# Fitting a nanobody to an addiction module toxin

The surface this nanobody covers combines strands bearing valine, isoleucine and tyrosine, an aromatic loop, and helical patches with basic and aromatic side chains. It belongs to an addiction module toxin from the Patescibacteria group. All structures and outcomes here are a model's predictions, plausible but untested by experiment.

Target sequence, possibly one domain of the protein: MYSIIRTKAFERSYKRLKQSGMKEQVIDSLKNVIDTLASGKTLASNHRDHKLTGYFSEYRECHVRPNLLLVYQIDHGNLILILVDIGSHPYLFG

Starting nanobody: QVQLVETGGGLVQTGGSLRLSCKASGRTDDILFVGWFRQAPGKERDFVAKILVDVGITTYADSVKGRFTISRDNASNMVYLLMNNLKPEDTAVYYCAAKVRMGYGLDRAEVWDYWGQGTQVTVSS

Numbering runs sequentially along each chain, not by an antibody scheme. Every edit is to the nanobody, whose binding loops are CDR1, CDR2 and CDR3.

## The three loops and their hydrophobic partners

What does arginine 101 to valine do in CDR3, where the arginine lies against target Tyr91?

Result: The mutant ranks worse than the starting design, and the model cannot place it reliably. A short, branched valine may not reach the ring.

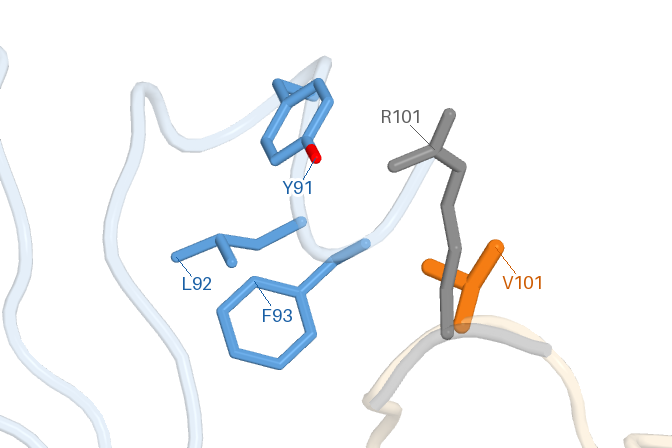
Arginine 101 to valine near target Tyr91, Leu92 and Phe93, with the old side chain gray, the new orange and the target blue. These views use one predicted model apiece and draw its polar contacts as dashes; a bond that most other predictions lack is treated as absent in the text.

What about phenylalanine 33 to tyrosine, isoleucine 57 to valine and tyrosine 104 to proline, one edit per loop? Phe33 touches target Tyr59, and Ile57 meets target Gln73 and Ile82. Tyr104 rests against the target's Leu52 and Phe93 and hydrogen-bonds to its His89.

Result: Predicted binding is reduced, with no dependable pose. Proline cannot make tyrosine's hydrogen bond, though any of the edits could be responsible.

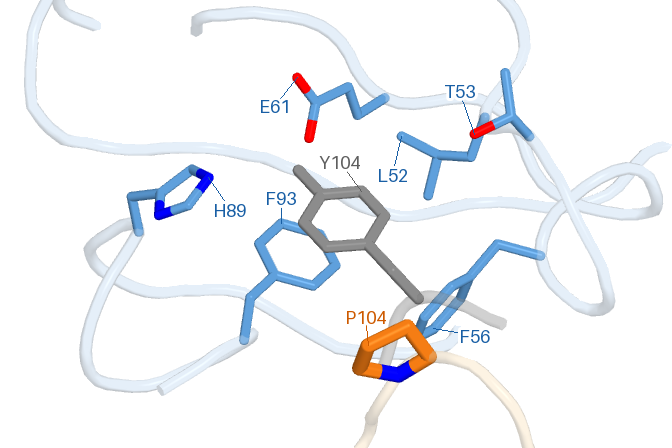
Tyrosine 104 to proline near target Leu52, His89 and Phe93.

How do leucine 32 to arginine, leucine 52 to isoleucine and valine 55 to isoleucine fare together? The original residues touch the target's strands at Val84, Tyr59 and Ile82, respectively.

Result: By the model, this mutant is less likely to bind. Its placement is uncertain. A charge beside hydrophobic target Val84 may be costly, but that edit is not tested alone.

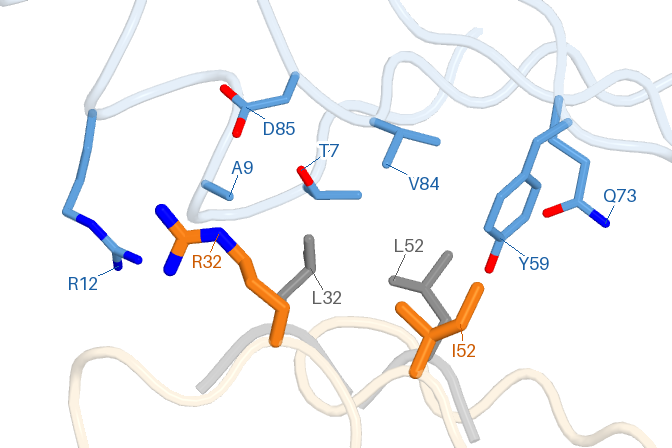
Leucine 32 to arginine and leucine 52 to isoleucine near target Val84 and Tyr59.

What happens with phenylalanine 33 to glycine, which removes the CDR1 ring lying against target Tyr59?

Result: It ranks worse, and no clear pose emerges. Lost hydrophobic contact and a looser backbone are plausible causes.

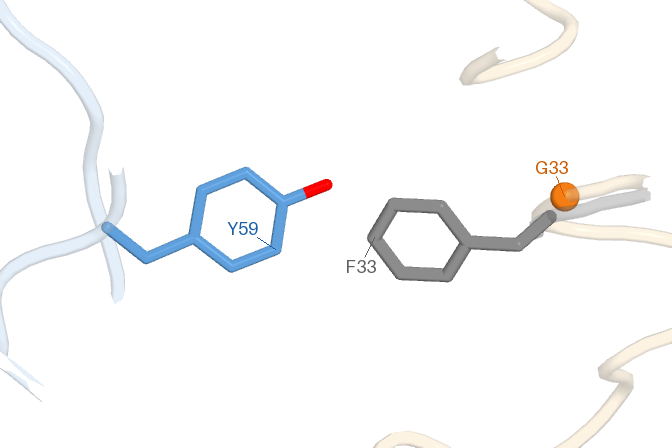
Phenylalanine 33 to glycine beside target Tyr59.

What follows from phenylalanine 33 to methionine, leucine 52 to tyrosine and tyrosine 104 to lysine? The first two positions share target Tyr59, while the third meets target Leu52, His89 and Phe93.

Result: The combination reduces predicted binding. Without a trustworthy pose, crowding around target Tyr59 is only a guess.

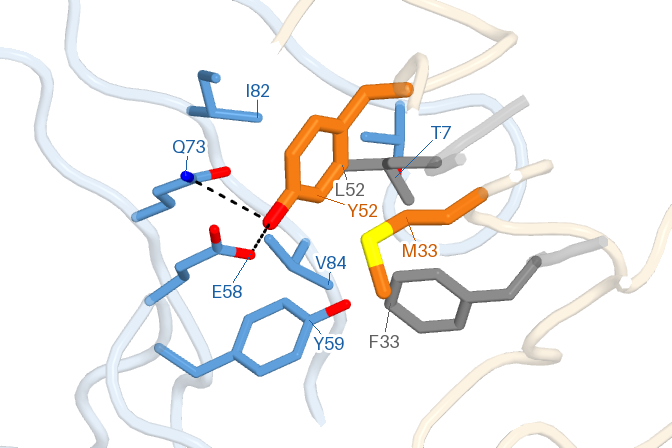
Leucine 52 to tyrosine and phenylalanine 33 to methionine near target Tyr59 and Ile82.

And valine 55 to phenylalanine, isoleucine 57 to leucine and arginine 101 to leucine? Both CDR2 residues touch target Ile82, Ile57 also reaches target Gln73, and Arg101 leans on target Tyr91.

Result: This mutant ranks worse, leaving the start as the best design so far. The model is unsure where it sits, so extra bulk in CDR2 and the missing arginine both remain suspects.

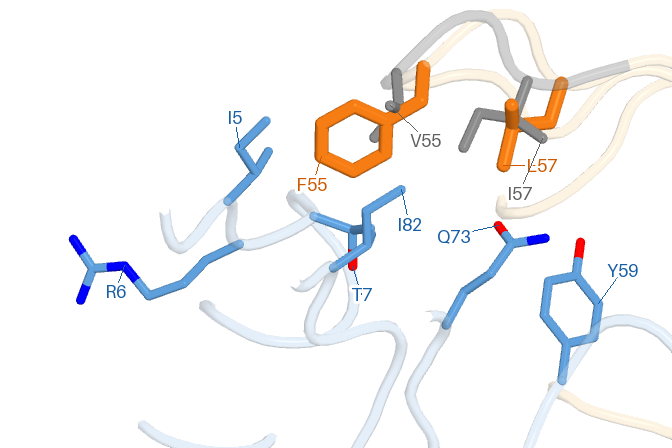
Valine 55 to phenylalanine and isoleucine 57 to leucine near target Ile5, Gln73 and Ile82.

## Around the target's aromatic side chains

What does tyrosine 104 to lysine do alone, replacing the ring that contacts target Leu52 and Phe93 and hydrogen-bonds to target His89?

Result: Predicted binding is improved, and this becomes the best design so far. Lys104 only grazes target Phe93, but the nanobody shifts. Its Phe37 now meets target Tyr55, and its Lys50 touches target Phe56 and forms a salt bridge with target Glu58. The Asp29 salt bridge to target Lys8 goes, as do contacts from Ile57 to target Gln73 and Asp107 to target Tyr55. The benefit probably comes from the new seating more than from lysine's own contacts.

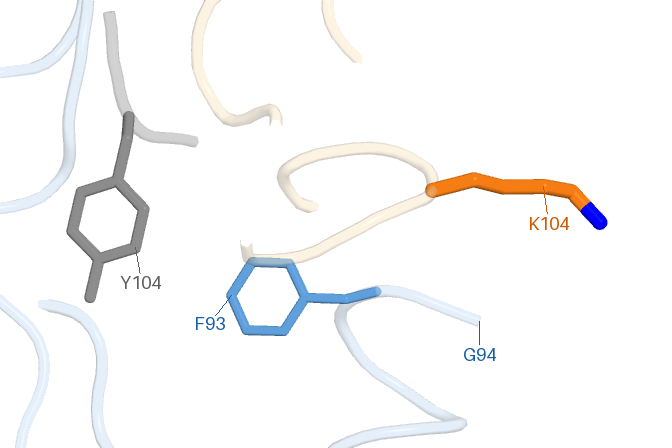
Tyrosine 104 to lysine near target Phe93 and Gly94, with the old binder laid onto the new pose.

With Lys104 carried forward, how does phenylalanine 33 to tyrosine fare? The phenylalanine now touches both Phe56 and Tyr59 of the target.

Result: The mutant ranks far worse and cannot be placed with confidence. Only a hydroxyl is added, which suggests little room for a polar group at the ring's tip.

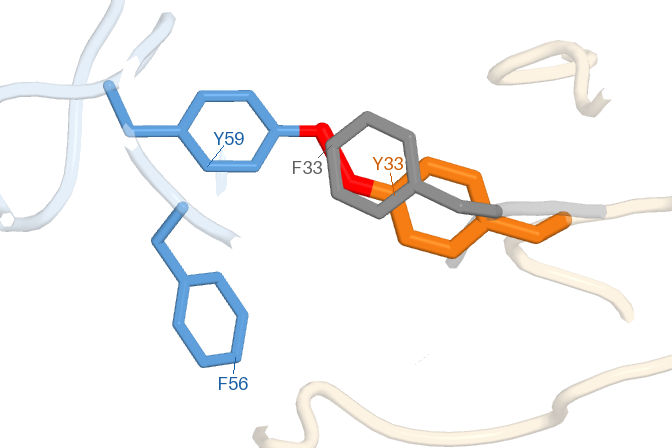
Phenylalanine 33 to tyrosine beside target Phe56 and Tyr59.

What if CDR3 takes lysine 99 to tryptophan, methionine 102 to tryptophan and lysine 104 to valine? Lys99 contacts target Phe56, Met102 sits against target Val71 and Phe93, and Lys104 brushes that same Phe93.

Result: The model finds binding far less likely and settles on no reliable pose. Two tryptophans may overfill the space, although the edits cannot be separated.

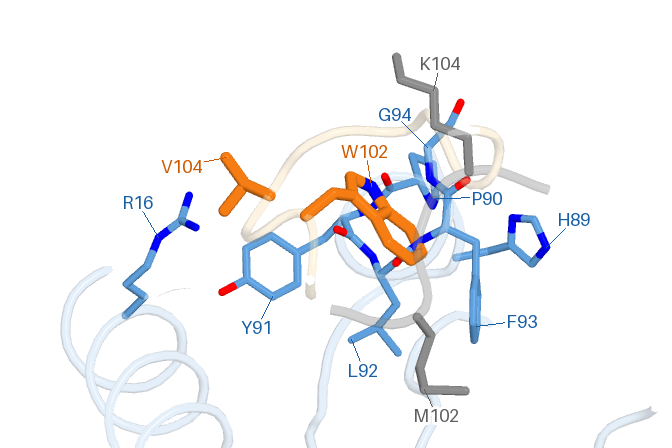
Methionine 102 to tryptophan and lysine 104 to valine near target His89, Leu92 and Phe93, with the mutant laid onto the earlier pose.

## The basic helix and the strands

What comes of aspartate 54 to glutamate? This CDR2 aspartate nestles against target Thr7 and Lys8 and hydrogen-bonds to the latter's backbone.

Result: Predicted binding is greatly reduced, and the pose is unresolved. The charge is the same, so the extra carbon probably spoils the hydrogen bond's geometry.

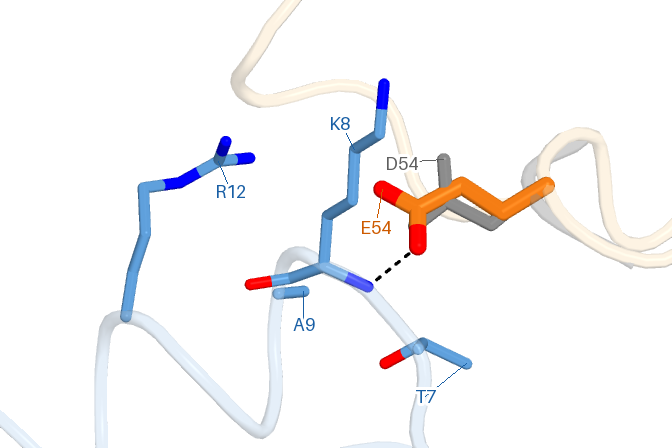
Aspartate 54 to glutamate near target Thr7, Lys8 and Ala9.

How about aspartate 30 to glutamate, isoleucine 57 to alanine and methionine 102 to proline? Asp30 skims target Arg12, Ile57 touches target Ile82, and Met102 meets target Val71 and Phe93.

Result: The mutant ranks better, and all three edits join the best design so far. Glu30 still skims target Arg12, Ala57 lightly touches target Tyr59 and Gln73, and Pro102 fits against target Val71, Asp85 and Leu92.

The pose shifts, and the nanobody's Gly103 gains a backbone-to-backbone hydrogen bond with target Leu92. Its Leu32 reaches target Thr7, and its Asp54 forms a salt bridge with target Lys8. Its Phe37, Val55 and Lys99 leave target Tyr55, Ile5 and Phe56, respectively. Proline may hold CDR3 in a shape suited to backbone pairing, but no single edit can be credited.

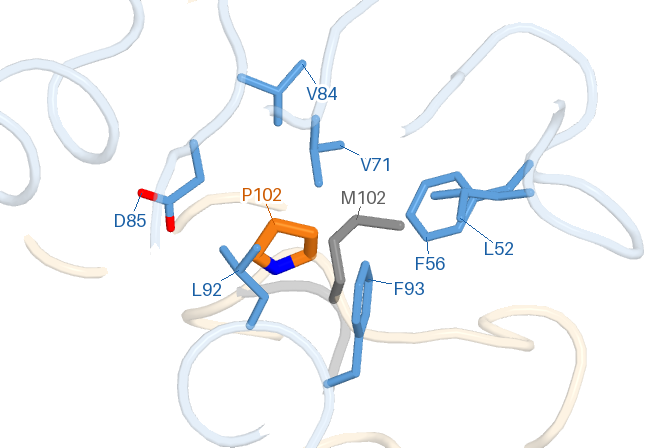
Methionine 102 to proline near target Val71, Asp85 and Leu92.

What does phenylalanine 33 to glutamate do, putting a charge where a ring meets target Tyr59?

Result: Binding is less likely, by the model. Glu33 keeps that contact and adds a hydrogen bond to the tyrosine. The nanobody's Leu52 and Val55 pick up target Ile82 and Ile5, while Lys104 loses a contact with target Leu52 and a salt bridge to target Glu61. The new bond may not repay the cost of drawing a charge out of water.

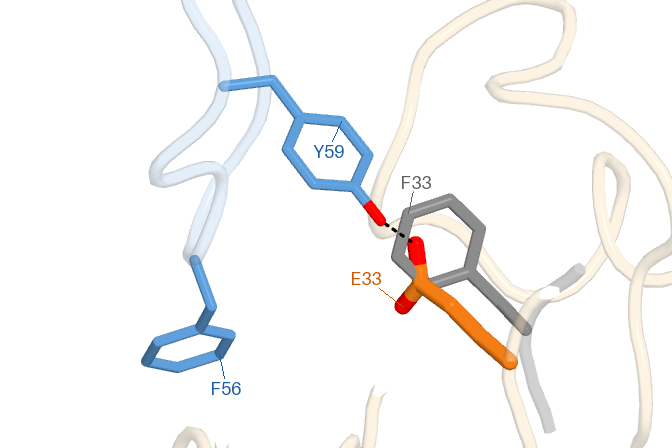
Phenylalanine 33 to glutamate beside target Phe56 and Tyr59.

What of aspartate's replacement, glutamate 30 to tryptophan, together with alanine 57 to tyrosine and arginine 101 to isoleucine? Glu30 grazes target Arg12, and Ala57 target Tyr59 and Gln73. Arg101 lies along target Tyr91 and hydrogen-bonds to its backbone.

Result: This mutant ranks far worse, with no convincing placement. Isoleucine cannot supply arginine's hydrogen bond, and either new ring could also interfere.

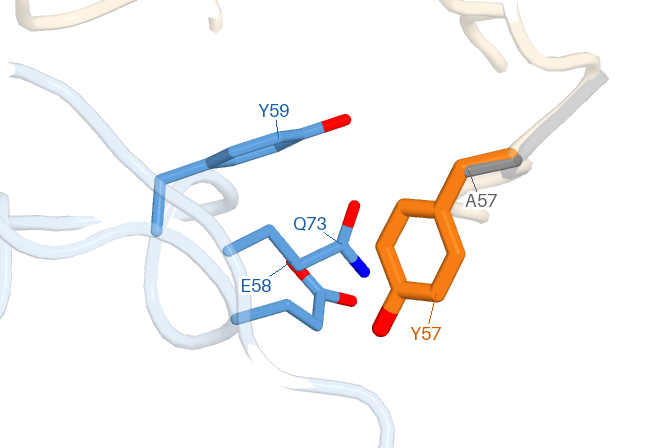
Alanine 57 to tyrosine near target Glu58, Tyr59 and Gln73, with the mutant laid onto the earlier pose.

How does phenylalanine 33 to tyrosine behave in the current pose, where the ring's partner is target Tyr59?

Result: Again predicted binding is sharply reduced, and the pose is uncertain. The hydroxyl seems poorly tolerated in either setting.

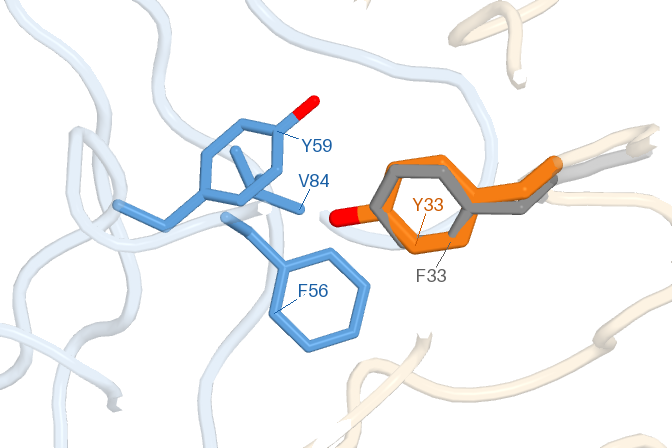
Phenylalanine 33 to tyrosine near target Phe56, Tyr59 and Val84.

And phenylalanine 33 to leucine, offering target Tyr59 a smaller hydrophobic neighbor?

Result: Predicted binding is essentially unchanged, and Phe33 stays. Leu33 makes only glancing contact with the tyrosine. The nanobody's Arg101 gains a salt bridge to target Asp85 and a hydrogen bond to target Ser13, but approaches the like charge of target Arg12. These changes may offset one another.

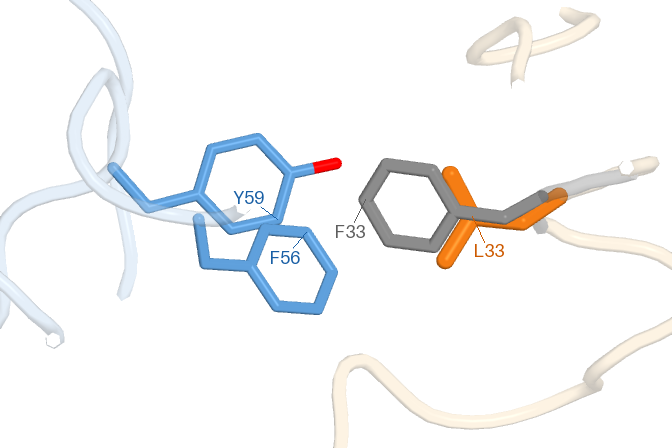
Phenylalanine 33 to leucine beside target Phe56 and Tyr59.

## CDR3 and the target's aromatic loop

What happens with glycine 105 to serine, where CDR3 just brushes target Thr53 and Phe56?

Result: The mutant is more likely to bind, by the model, and becomes the best design so far. Ser105 makes a backbone hydrogen bond with target Thr53, as does framework Asp62 with target Tyr55. The nanobody's Leu52 and Val55 gain target Ile82 and Ile5. Salt bridges from Asp54 to target Lys8 and Lys104 to target Glu61 disappear, along with Asp29's backbone hydrogen bond to target Arg12. Serine is less flexible than glycine and may steady the loop.

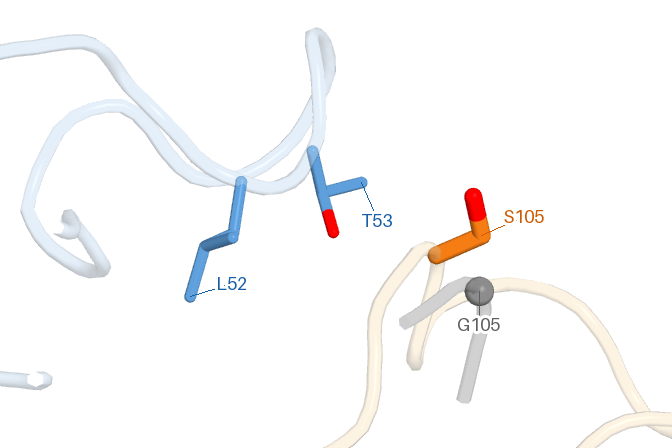
Glycine 105 to serine beside target Leu52 and Thr53.

What do alanine 57 to arginine, lysine 104 to tyrosine and serine 105 to glycine do together? Ala57 lightly touches target Gln73 and Ile82. Lys104 now contacts target Leu52 and Phe93 and hydrogen-bonds to target His89, while Ser105 bonds to target Thr53.

Result: The mutant ranks far worse. Arg57 forms a salt bridge with target Asp75, and Tyr104 keeps lysine's partners and adds target Phe56, but Gly105 loses the hydrogen bond. Salt bridges to target Glu58 and Lys8 return, while the nanobody's Phe47, Lys50 and Leu52 lose target Tyr55, Phe56 and Thr7. These mixed changes do not explain so large a drop, though undoing two individually helpful edits probably contributes.

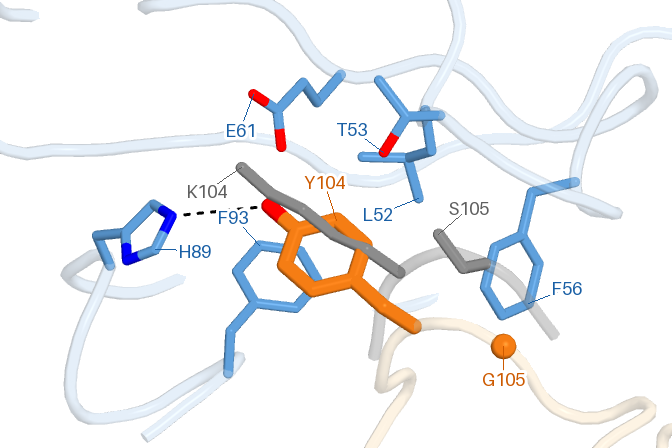
Lysine 104 to tyrosine and serine 105 to glycine near target Thr53, Phe56, His89 and Phe93.

## The whole interface

The best design overall carries aspartate 30 to glutamate, isoleucine 57 to alanine, methionine 102 to proline, tyrosine 104 to lysine and glycine 105 to serine. It ranks far better than the start, and the model is confident in its interface.

Final nanobody: QVQLVETGGGLVQTGGSLRLSCKASGRTDEILFVGWFRQAPGKERDFVAKILVDVGATTYADSVKGRFTISRDNASNMVYLLMNNLKPEDTAVYYCAAKVRPGKSLDRAEVWDYWGQGTQVTVSS

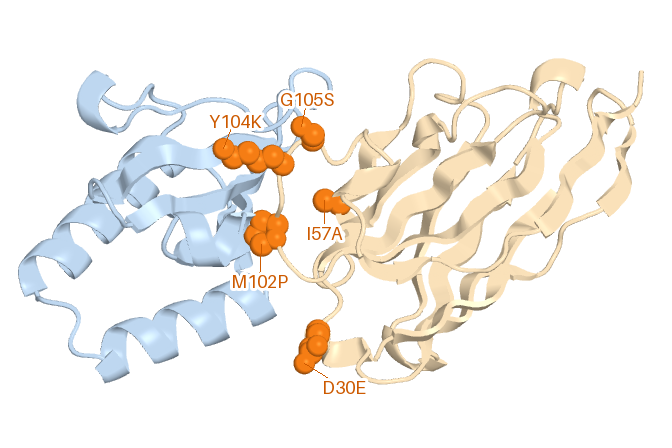
The final complex, with the target pale blue, the nanobody pale orange and side chains that differ from the start as orange spheres.

The predictions favor a CDR3 that makes backbone hydrogen bonds with target Thr53, Tyr59 and Leu92. They prefer arginine over valine at 101, lysine over tyrosine at 104, and serine over glycine at 105. Pro102 and a small Ala57 fit, although they arrive together with Glu30. The nanobody's Phe47, Lys50, Leu106 and Asp107 cover the target's aromatic loop, but are not tested by edits.

Across the target's strands, the model favors hydrophobic side chains at nanobody positions 32, 33, 52 and 55. The evidence is firmest at 33, where phenylalanine or leucine serves and glycine, glutamate and especially tyrosine rank worse. Position 54 does best with the short aspartate against the backbone of target Lys8. The predictions argue against lengthening it and, more tentatively, against adding several bulky rings to the loops at once.